Researcher: The target is a DUF427 domain-containing protein from Rhodospirillaceae: MSLPNPAPGFLKHSDRSMNYSHSDKTIKVLFNEAILATTKGCIILIEENYSPVIYIPADDIRFEFMEKTQCSTYCPFKGTASYWNIKSDQNFEENAAWSYLDPFDEALIIRGYLAFYPNKVSAINIY

The starting nanobody, numbered sequentially along its chain, is: QVQLQESGGGLVQPGGSLRLSCAASGFTFDDYDMSWVRQAPGEGREWVSTIMYYEGFEYYADSVEGRFTIARDNVKNTLYLLMDSLKSDDTAVYYCARLRMASPDGGRSYWGQGTQVTVSS

Computed backbone of the complex, before any changes:
């Protein structure tokens, strides 16, 4: 039995809409000549008044290209985000991906998944 | 500079239909998710619909699902909202938007000036 860890943000914003949707489309993340990820198990987060975010399972990430950083940020609806650099050959992008490694209960579905900033990768292709 | 210009609003009877358009410029349109957001008199902004930059991913607020259809034309850099079965509750200014990501350091949102839709008997 796990201990409850409810998101405090809903105390103040009880009507905040956050929809997590599984997708079986193939997602491929490219960084120059490297393929950072290939997955059919992504989760798309739809929050009202925000553009969608694609979350990729950790098992489908090639972590040899990823370097965890000391950066963290806080979301009262999801928890504390950890950050990752991308490093491949002579190319580098700082804090190019984030993950909620210990999210609040409401966001457990994306625990450990990574999301990439589209402007810090070469492409996020969907088939 | 990002520019979004809505058109197609007007006065319509309940049960009627309208098609809104949004002409986009100043950015690579087909690289971005695009959204419609509305604001009724005296109310906050209400998200209506989002279409992702790739085909097959359209999302709707519960209040409009089944009645509204979002579409995009990446050749003409134009976003559309096809509104059917309009109700008085749909009366609002409708904004075309390129919304920020709900992520740390997610950028800024860009908005058009809006187009008025009035549904009255």
């Amino acid at each position: 039995m796990s201990l409850p860890n409810p998101a405090p943000g809903f105390l103040k914003h009880s009507d905040r809409s956050m929809n997590y949707s599984h997708s079986d489309k193939t997602i491929k993340v490219l960084f120059n000549e490297a393929i950072l990820a290939t997955t059919k198990g992504c989760i798309i987060l739809i929050e009202e008044n925000y553009s969608p975010v694609i979350y990729i399972p950790a098992d489908d990430i090639r972590f040899e290209f990823m370097e965890k950083t000391q950066c963290s940020t806080y979301c009262p609806f999801k928890g504390t985000a950890s950050y990752w650099n991308i490093k491949s050959d002579q190319n580098f992008e700082e804090n190019a991906a984030w993950s909620y490694l210990d999210p609040f209960d409401e966001a457990l579905i994306i625990r450990g998944y990574l999301a990439f900033y589209p402007n810090k990768v070469s492409a996020i292709n969907i088939y | 500079q990002v520019q979004l210009q809505e058109s197609g609003g007007g006065l319509v009877q309940p049960g009627g239909s309208l098609r809104l358009s949004c002409a986009a410029s100043g950015f690579t349109f087909d690289d971005y998710d695009m959204s419609w957001v509305r604001q009724a008199p005296g109310e906050g902004r209400e998200w209506v619909s989002t279409i992702m930059y790739y085909e097959g991913f359209e999302y709707y607020a519960d209040s409009v699902e089944g009645r509204f259809t979002i579409a995009r034309d990446n050749v003409k850099n134009t976003l559309y909202l096809l509104m059917d079965s309009l109700k008085s509750d749909d009366t609002a200014v409708y904004y075309c938007a390129r919304l920020r990501m709900a992520s740390p350091d997610g950028g800024r949102s860009y908005w058009g000036q809006g187009t008025q839709v009035t549904v009255s008997s």

Modeller: All structures and effects on binding here are computed predictions, not measurements.

Researcher: What do the nanobody replacements Y54M and L99T do?

Modeller: Predicted binding is much weaker, so the starting design remains our reference. There, Tyr54 in CDR2 rests against target Ile126, and Leu99 in CDR3 against target Asn49 and Tyr50. The mutant has no reliable pose. Both side chains shrink, which may cost hydrophobic contact, but their effects can't be separated.

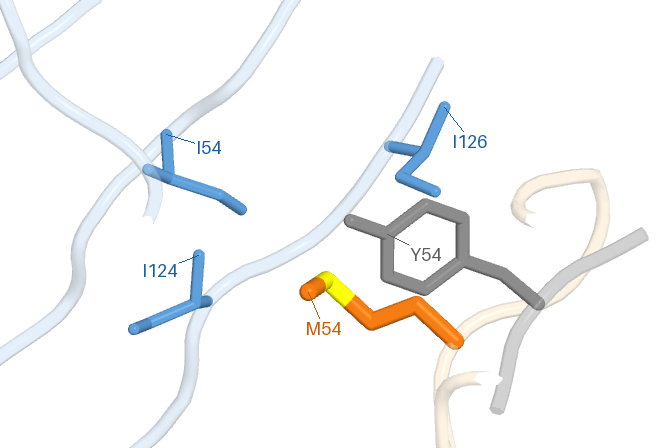
Y54M beside target Ile54, Ile124 and Ile126, with the old side chain gray, the new one orange and target residues blue. The close-ups each come from a single predicted structure, whose polar contacts are dashed; only those that persist from model to model count as bonds in the text.

Researcher: What about M52W with A102L?

Modeller: That mutant ranks lower. Binder Met52 lies against target Ile44, Pro52 and Ile54, and binder Ala102 against target Glu47 and Tyr50. Larger side chains may crowd these sites, though the new placement is too uncertain to tell.

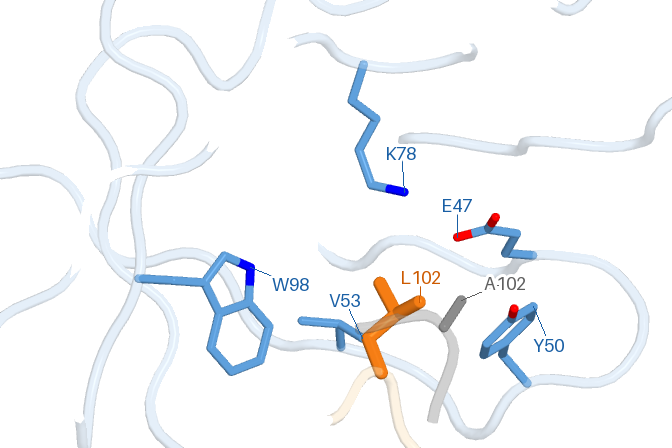
A102L near target Glu47, Tyr50 and Trp98.

Researcher: And F57Y with R100G?

Modeller: It ranks lower, with no dependable pose. Binder Phe57 touches target Ser23, Lys25 and Ile44. Binder Arg100 leans on target Tyr50 and shares a backbone hydrogen bond with target Ser51. Glycine removes that side chain and may loosen the backbone, although F57Y could contribute too.

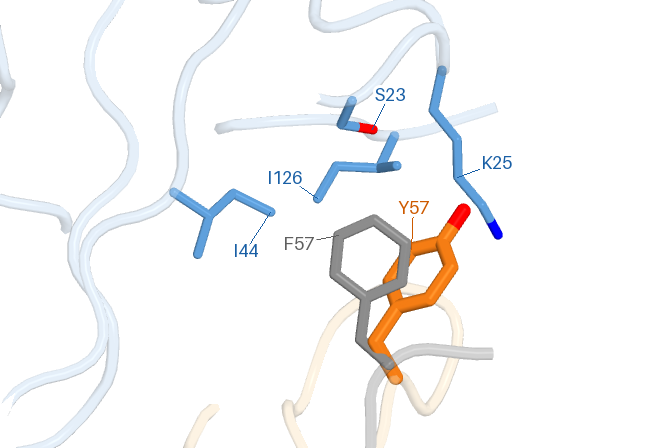
F57Y laid onto the reference pose, near target Ser23, Lys25 and Ile44.

Researcher: How do L99N and M101I fare?

Modeller: Predicted binding is far weaker, and the mutant can't be placed reliably. Asparagine puts a polar amide where leucine covered target Asn49 and Tyr50. Branched isoleucine may fit less easily than methionine against target Trp98 and Pro118. Either could be responsible.

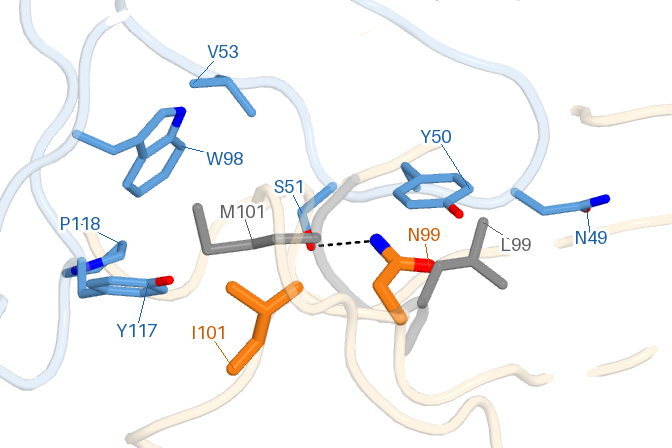
L99N and M101I with target Asn49, Tyr50, Trp98 and Pro118.

Researcher: What does A102W do alone?

Modeller: It ranks below the reference. The new contacts are uncertain, but the space alanine occupies beside target Glu47 and Tyr50 probably suits a methyl group better than an indole ring.

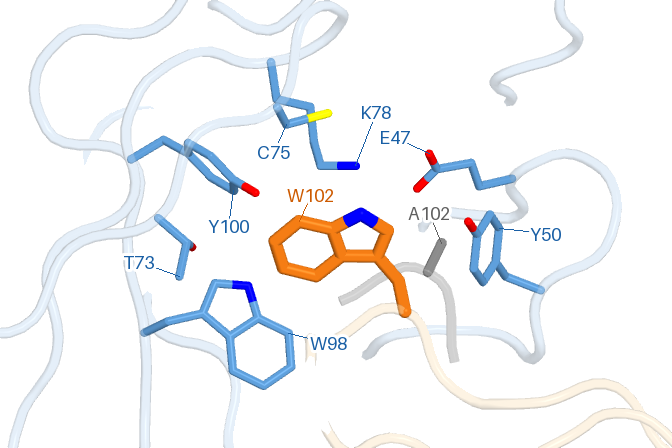
A102W among target Glu47, Tyr50, Lys78 and Trp98.

Researcher: And S103G, next door?

Modeller: Predicted binding is stronger, and this becomes the reference. Serine's contact with target Trp98 goes, as does the backbone hydrogen bond from binder Pro104 to target Tyr117. In exchange, the backbone of binder Met101 bonds to target Ser51, while binder Asp105 and Tyr53 gain contacts with target Tyr117 and Ile126, respectively. Glycine makes no steady contact itself, so its backbone freedom may let CDR3 settle better.

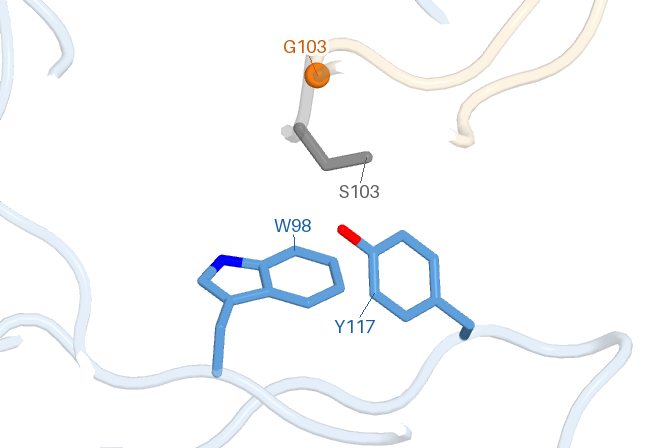
S103G beside target Trp98 and Tyr117.

Researcher: What happens with D30S and E55S?

Modeller: The mutant ranks higher, and both replacements carry forward. Binder position 30 has no steady contact either way, while Ser55 meets target Ile126, where the reference's glutamate had no lasting partner. The pose shifts: binder Asp33 leaves target Pro52 to hydrogen-bond with target Ser51, binder Tyr54 reaches target Pro118, and binder Tyr53 loses target Ile124 and Ile126. A small, uncharged residue may sit more comfortably by that isoleucine patch, but neither replacement is isolated.

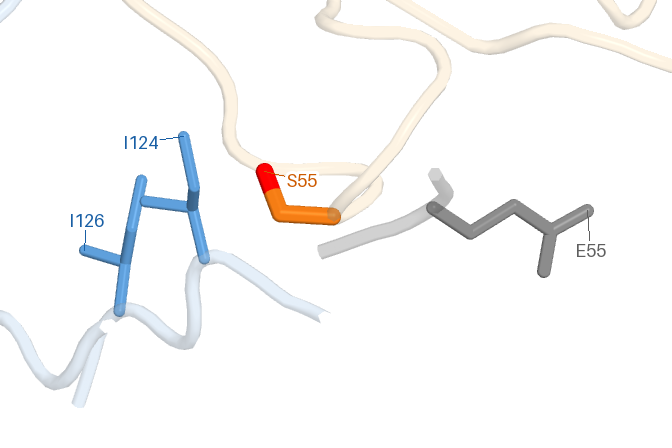
E55S near target Ile124 and Ile126, with the old binder laid onto the new pose.

Researcher: What about F57Y again, now with M101D?

Modeller: This pair strengthens predicted binding and becomes the reference. Binder Tyr57 keeps phenylalanine's contacts with target Lys25 and Ile126. Binder Asp101, like the methionine before it, only grazes target Tyr50 and Ser51. The contacts don't explain the gain.

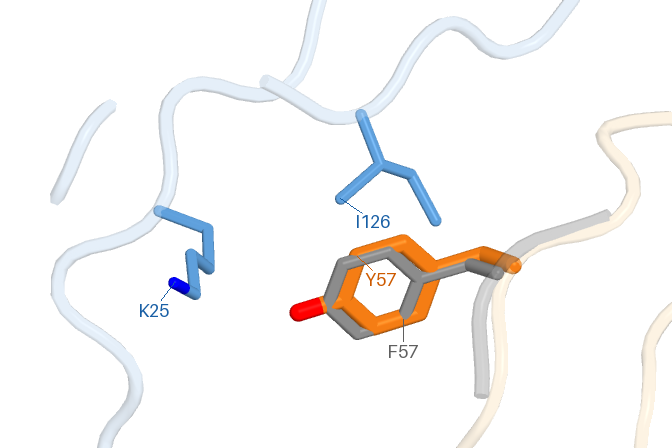
F57Y with target Lys25 and Ile126.

Researcher: And R100M?

Modeller: It ranks far lower. Methionine keeps the backbone hydrogen bonds to target Asn49 and Ser51 and still lies against target Tyr50, but arginine's hydrogen bond to that tyrosine disappears. That bond, or the positive charge, appears to supply something nonpolar contact cannot.

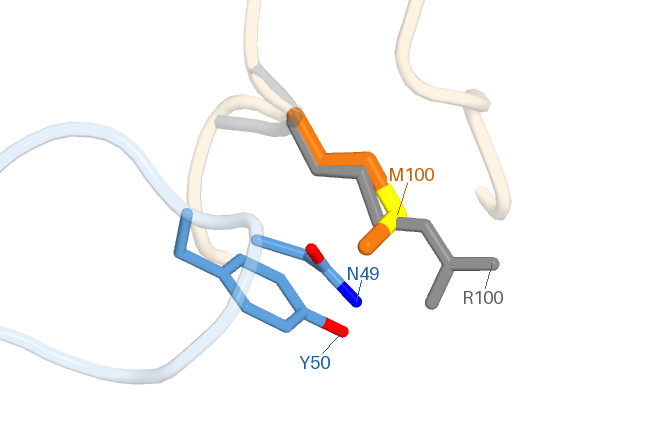
R100M beside target Asn49 and Tyr50.

Researcher: How about L99H with G103E?

Modeller: Predicted binding is much weaker, with no trustworthy pose. Histidine brings a polar ring to leucine's place against target Asn49 and Tyr50. Glutamate adds bulk and charge where glycine just brushes target Tyr83, Trp98 and Tyr117. Either might disturb CDR3's fit on this aromatic surface.

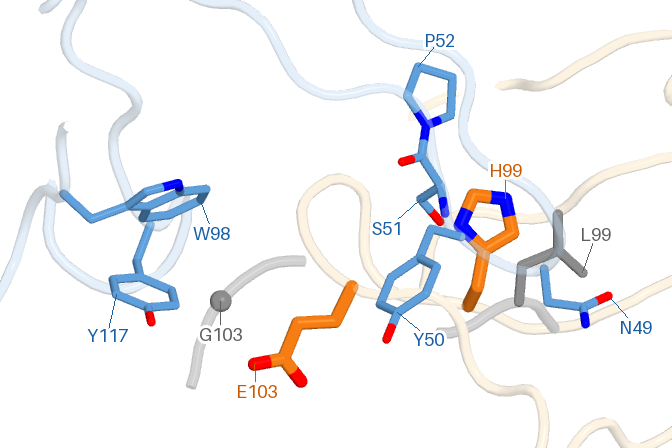
L99H and G103E laid onto the reference pose, near target Asn49, Tyr50, Trp98 and Tyr117.

Researcher: What does D101Y do?

Modeller: The mutant ranks far below the reference. Aspartate only skims target Tyr50 and Ser51, whereas tyrosine presses against target Ser51, Tyr117 and Pro118. Some other contacts appear, but binder Asp33, Met52 and Tyr54 lose their packing against target Ser51, Pro52 and Pro118, respectively. The ring may win its own contacts by displacing more useful ones, and the lost charge could also matter.

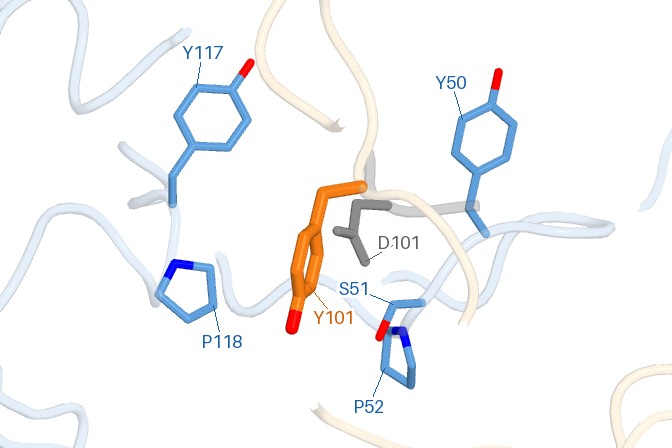
D101Y near target Ser51, Tyr117 and Pro118.

Researcher: And M52L with A102G?

Modeller: Predicted binding is stronger, making this the reference. Binder Met52's contact with target Pro52 gives way to leucine's faint touch on target Ile126. Binder Ala102 rested on target Trp98, while glycine lightly brushes target Tyr50, Ser51, Val53 and Trp98. Lighter contacts don't explain the gain, though relief of crowding at either site might.

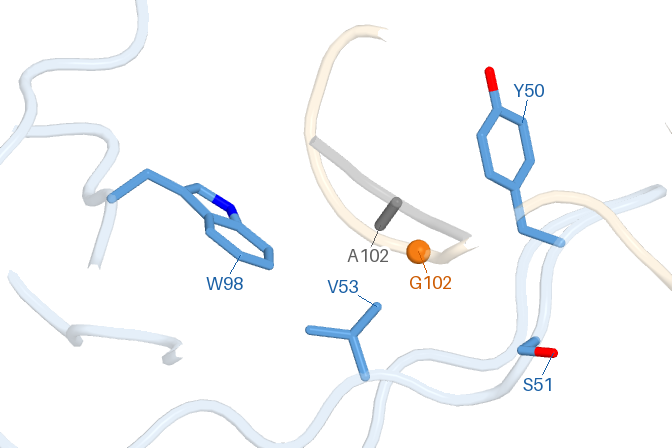
A102G among target Tyr50, Ser51, Val53 and Trp98.

Researcher: What comes of Y54A and L99M?

Modeller: They rank much lower. Alanine gives up tyrosine's contacts with target Pro118 and Ile124, while methionine retains leucine's with target Asn49 and Tyr50. Losing the ring over a hydrophobic patch is the more visible cause, but methionine may also fit less well.

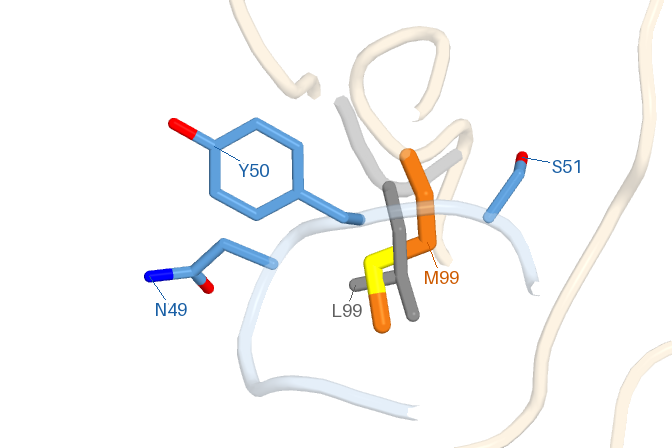
L99M beside target Asn49, Tyr50 and Ser51.

Researcher: And Y59N with L99D?

Modeller: Predicted binding weakens sharply, and no pose is reliable. Binder Tyr59 covers target Ile44 and Pro52, a nonpolar surface that asparagine probably covers poorly. Aspartate puts a charge in leucine's place by target Asn49 and Tyr50, where burying it could be costly.

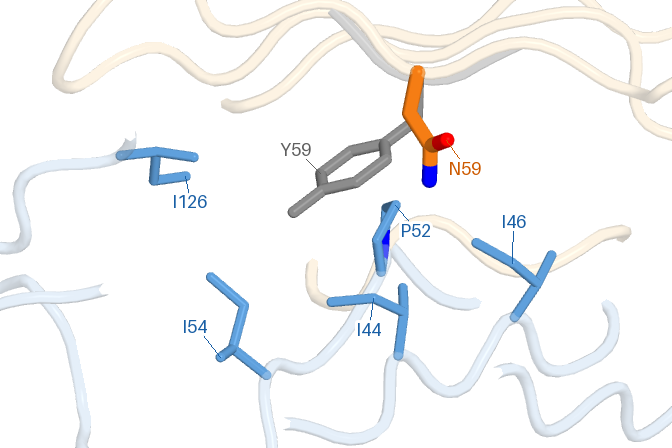
Y59N laid onto the reference pose, near target Ile44, Ile46 and Pro52.

Researcher: How do R100H and G102W compare?

Modeller: That mutant ranks lower. Histidine preserves the backbone pairing with target Asn49 and Ser51 but, like methionine, lacks the hydrogen bond to target Tyr50. Tryptophan trades glycine's light contacts for one with target Pro118. The missing bond or the added bulk could account for it.

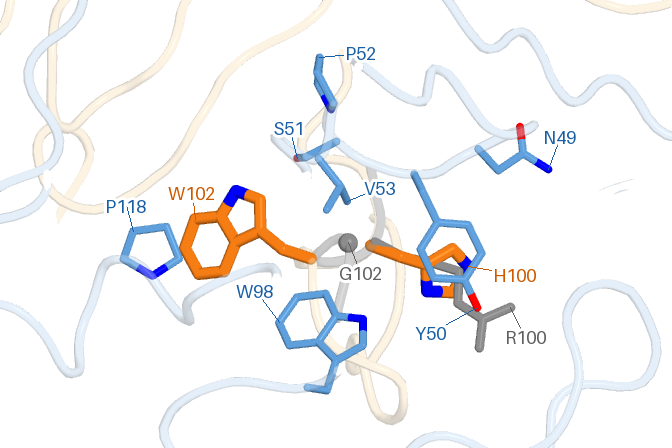
R100H and G102W with target Asn49, Tyr50, Ser51 and Pro118.

Researcher: What about D33S and Y57T?

Modeller: Predicted binding is far weaker. In CDR1, serine loses aspartate's hydrogen bond and packing with target Ser51. Threonine still touches target Ile126 but no longer reaches target Lys25. Binder Arg100 also loses its backbone bond to target Asn49. New contacts from binder Tyr54 and Trp111 apparently don't compensate.

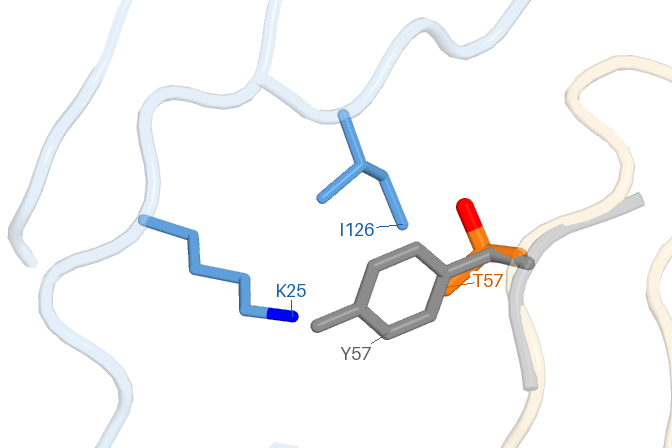
Y57T beside target Lys25 and Ile126.

Researcher: And G102I with S109T?

Modeller: It ranks lower. Isoleucine sits against target Val53, Trp98 and Pro118, where glycine made only glancing contacts. Threonine turns serine's slight touch on target Asn49 into a hydrogen bond to its backbone. These gains don't explain the drop, though it fits the other mutants with bulk at binder position 102.

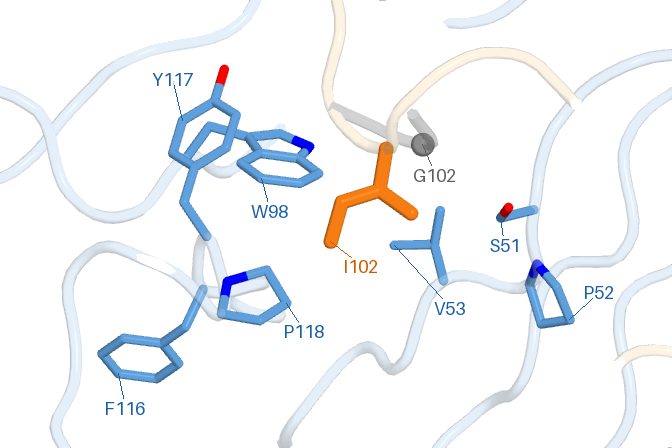
G102I among target Val53, Trp98 and Pro118.

Researcher: Which design ranks highest overall?

Modeller: The one carrying D30S, M52L, E55S, F57Y, M101D, A102G and S103G. It ranks far above the start and has a confidently predicted interface: QVQLQESGGGLVQPGGSLRLSCAASGFTFSDYDMSWVRQAPGEGREWVSTILYYSGYEYYADSVEGRFTIARDNVKNTLYLLMDSLKSDDTAVYYCARLRDGGPDGGRSYWGQGTQVTVSS

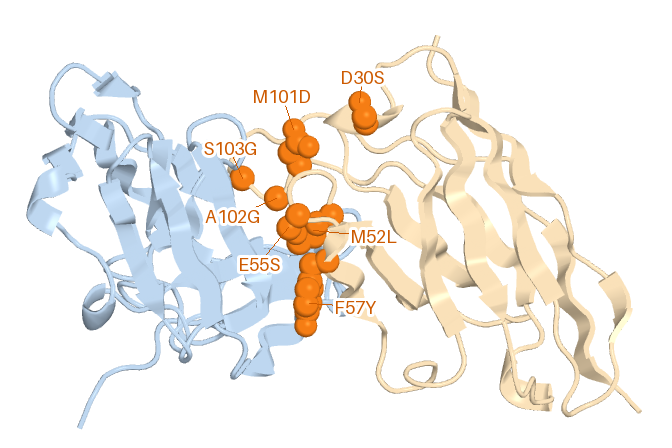
The final complex, with the target pale blue, the binder pale orange and side chains that differ from the start as orange spheres.

Researcher: What does this target want from a binder?

Modeller: The predictions favor a hold on the target loop from Asn49 to Pro52. Binder Arg100 pairs with its backbone and hydrogen-bonds to target Tyr50, binder Asp33 bonds to target Ser51, and binder Leu99 supplies nonpolar contact. Every mutant replacing that leucine ranks far lower, though each has a second replacement.

Around the loop, they favor aromatic side chains: binder Tyr54 on target Pro118 and Ile124, binder Tyr57 on target Lys25 and Ile126, and binder Tyr59 on target Ile44 and Pro52. Binder Trp47, Thr50, Tyr53 and Pro104 also make contacts, but no mutant tests them.

Within CDR3, they favor aspartate over tyrosine at 101, and glycines at 102 and 103. They argue against bulk at 101 or 102, stripping the CDR2 rings, or giving up the arginine, even when a replacement adds contacts of its own.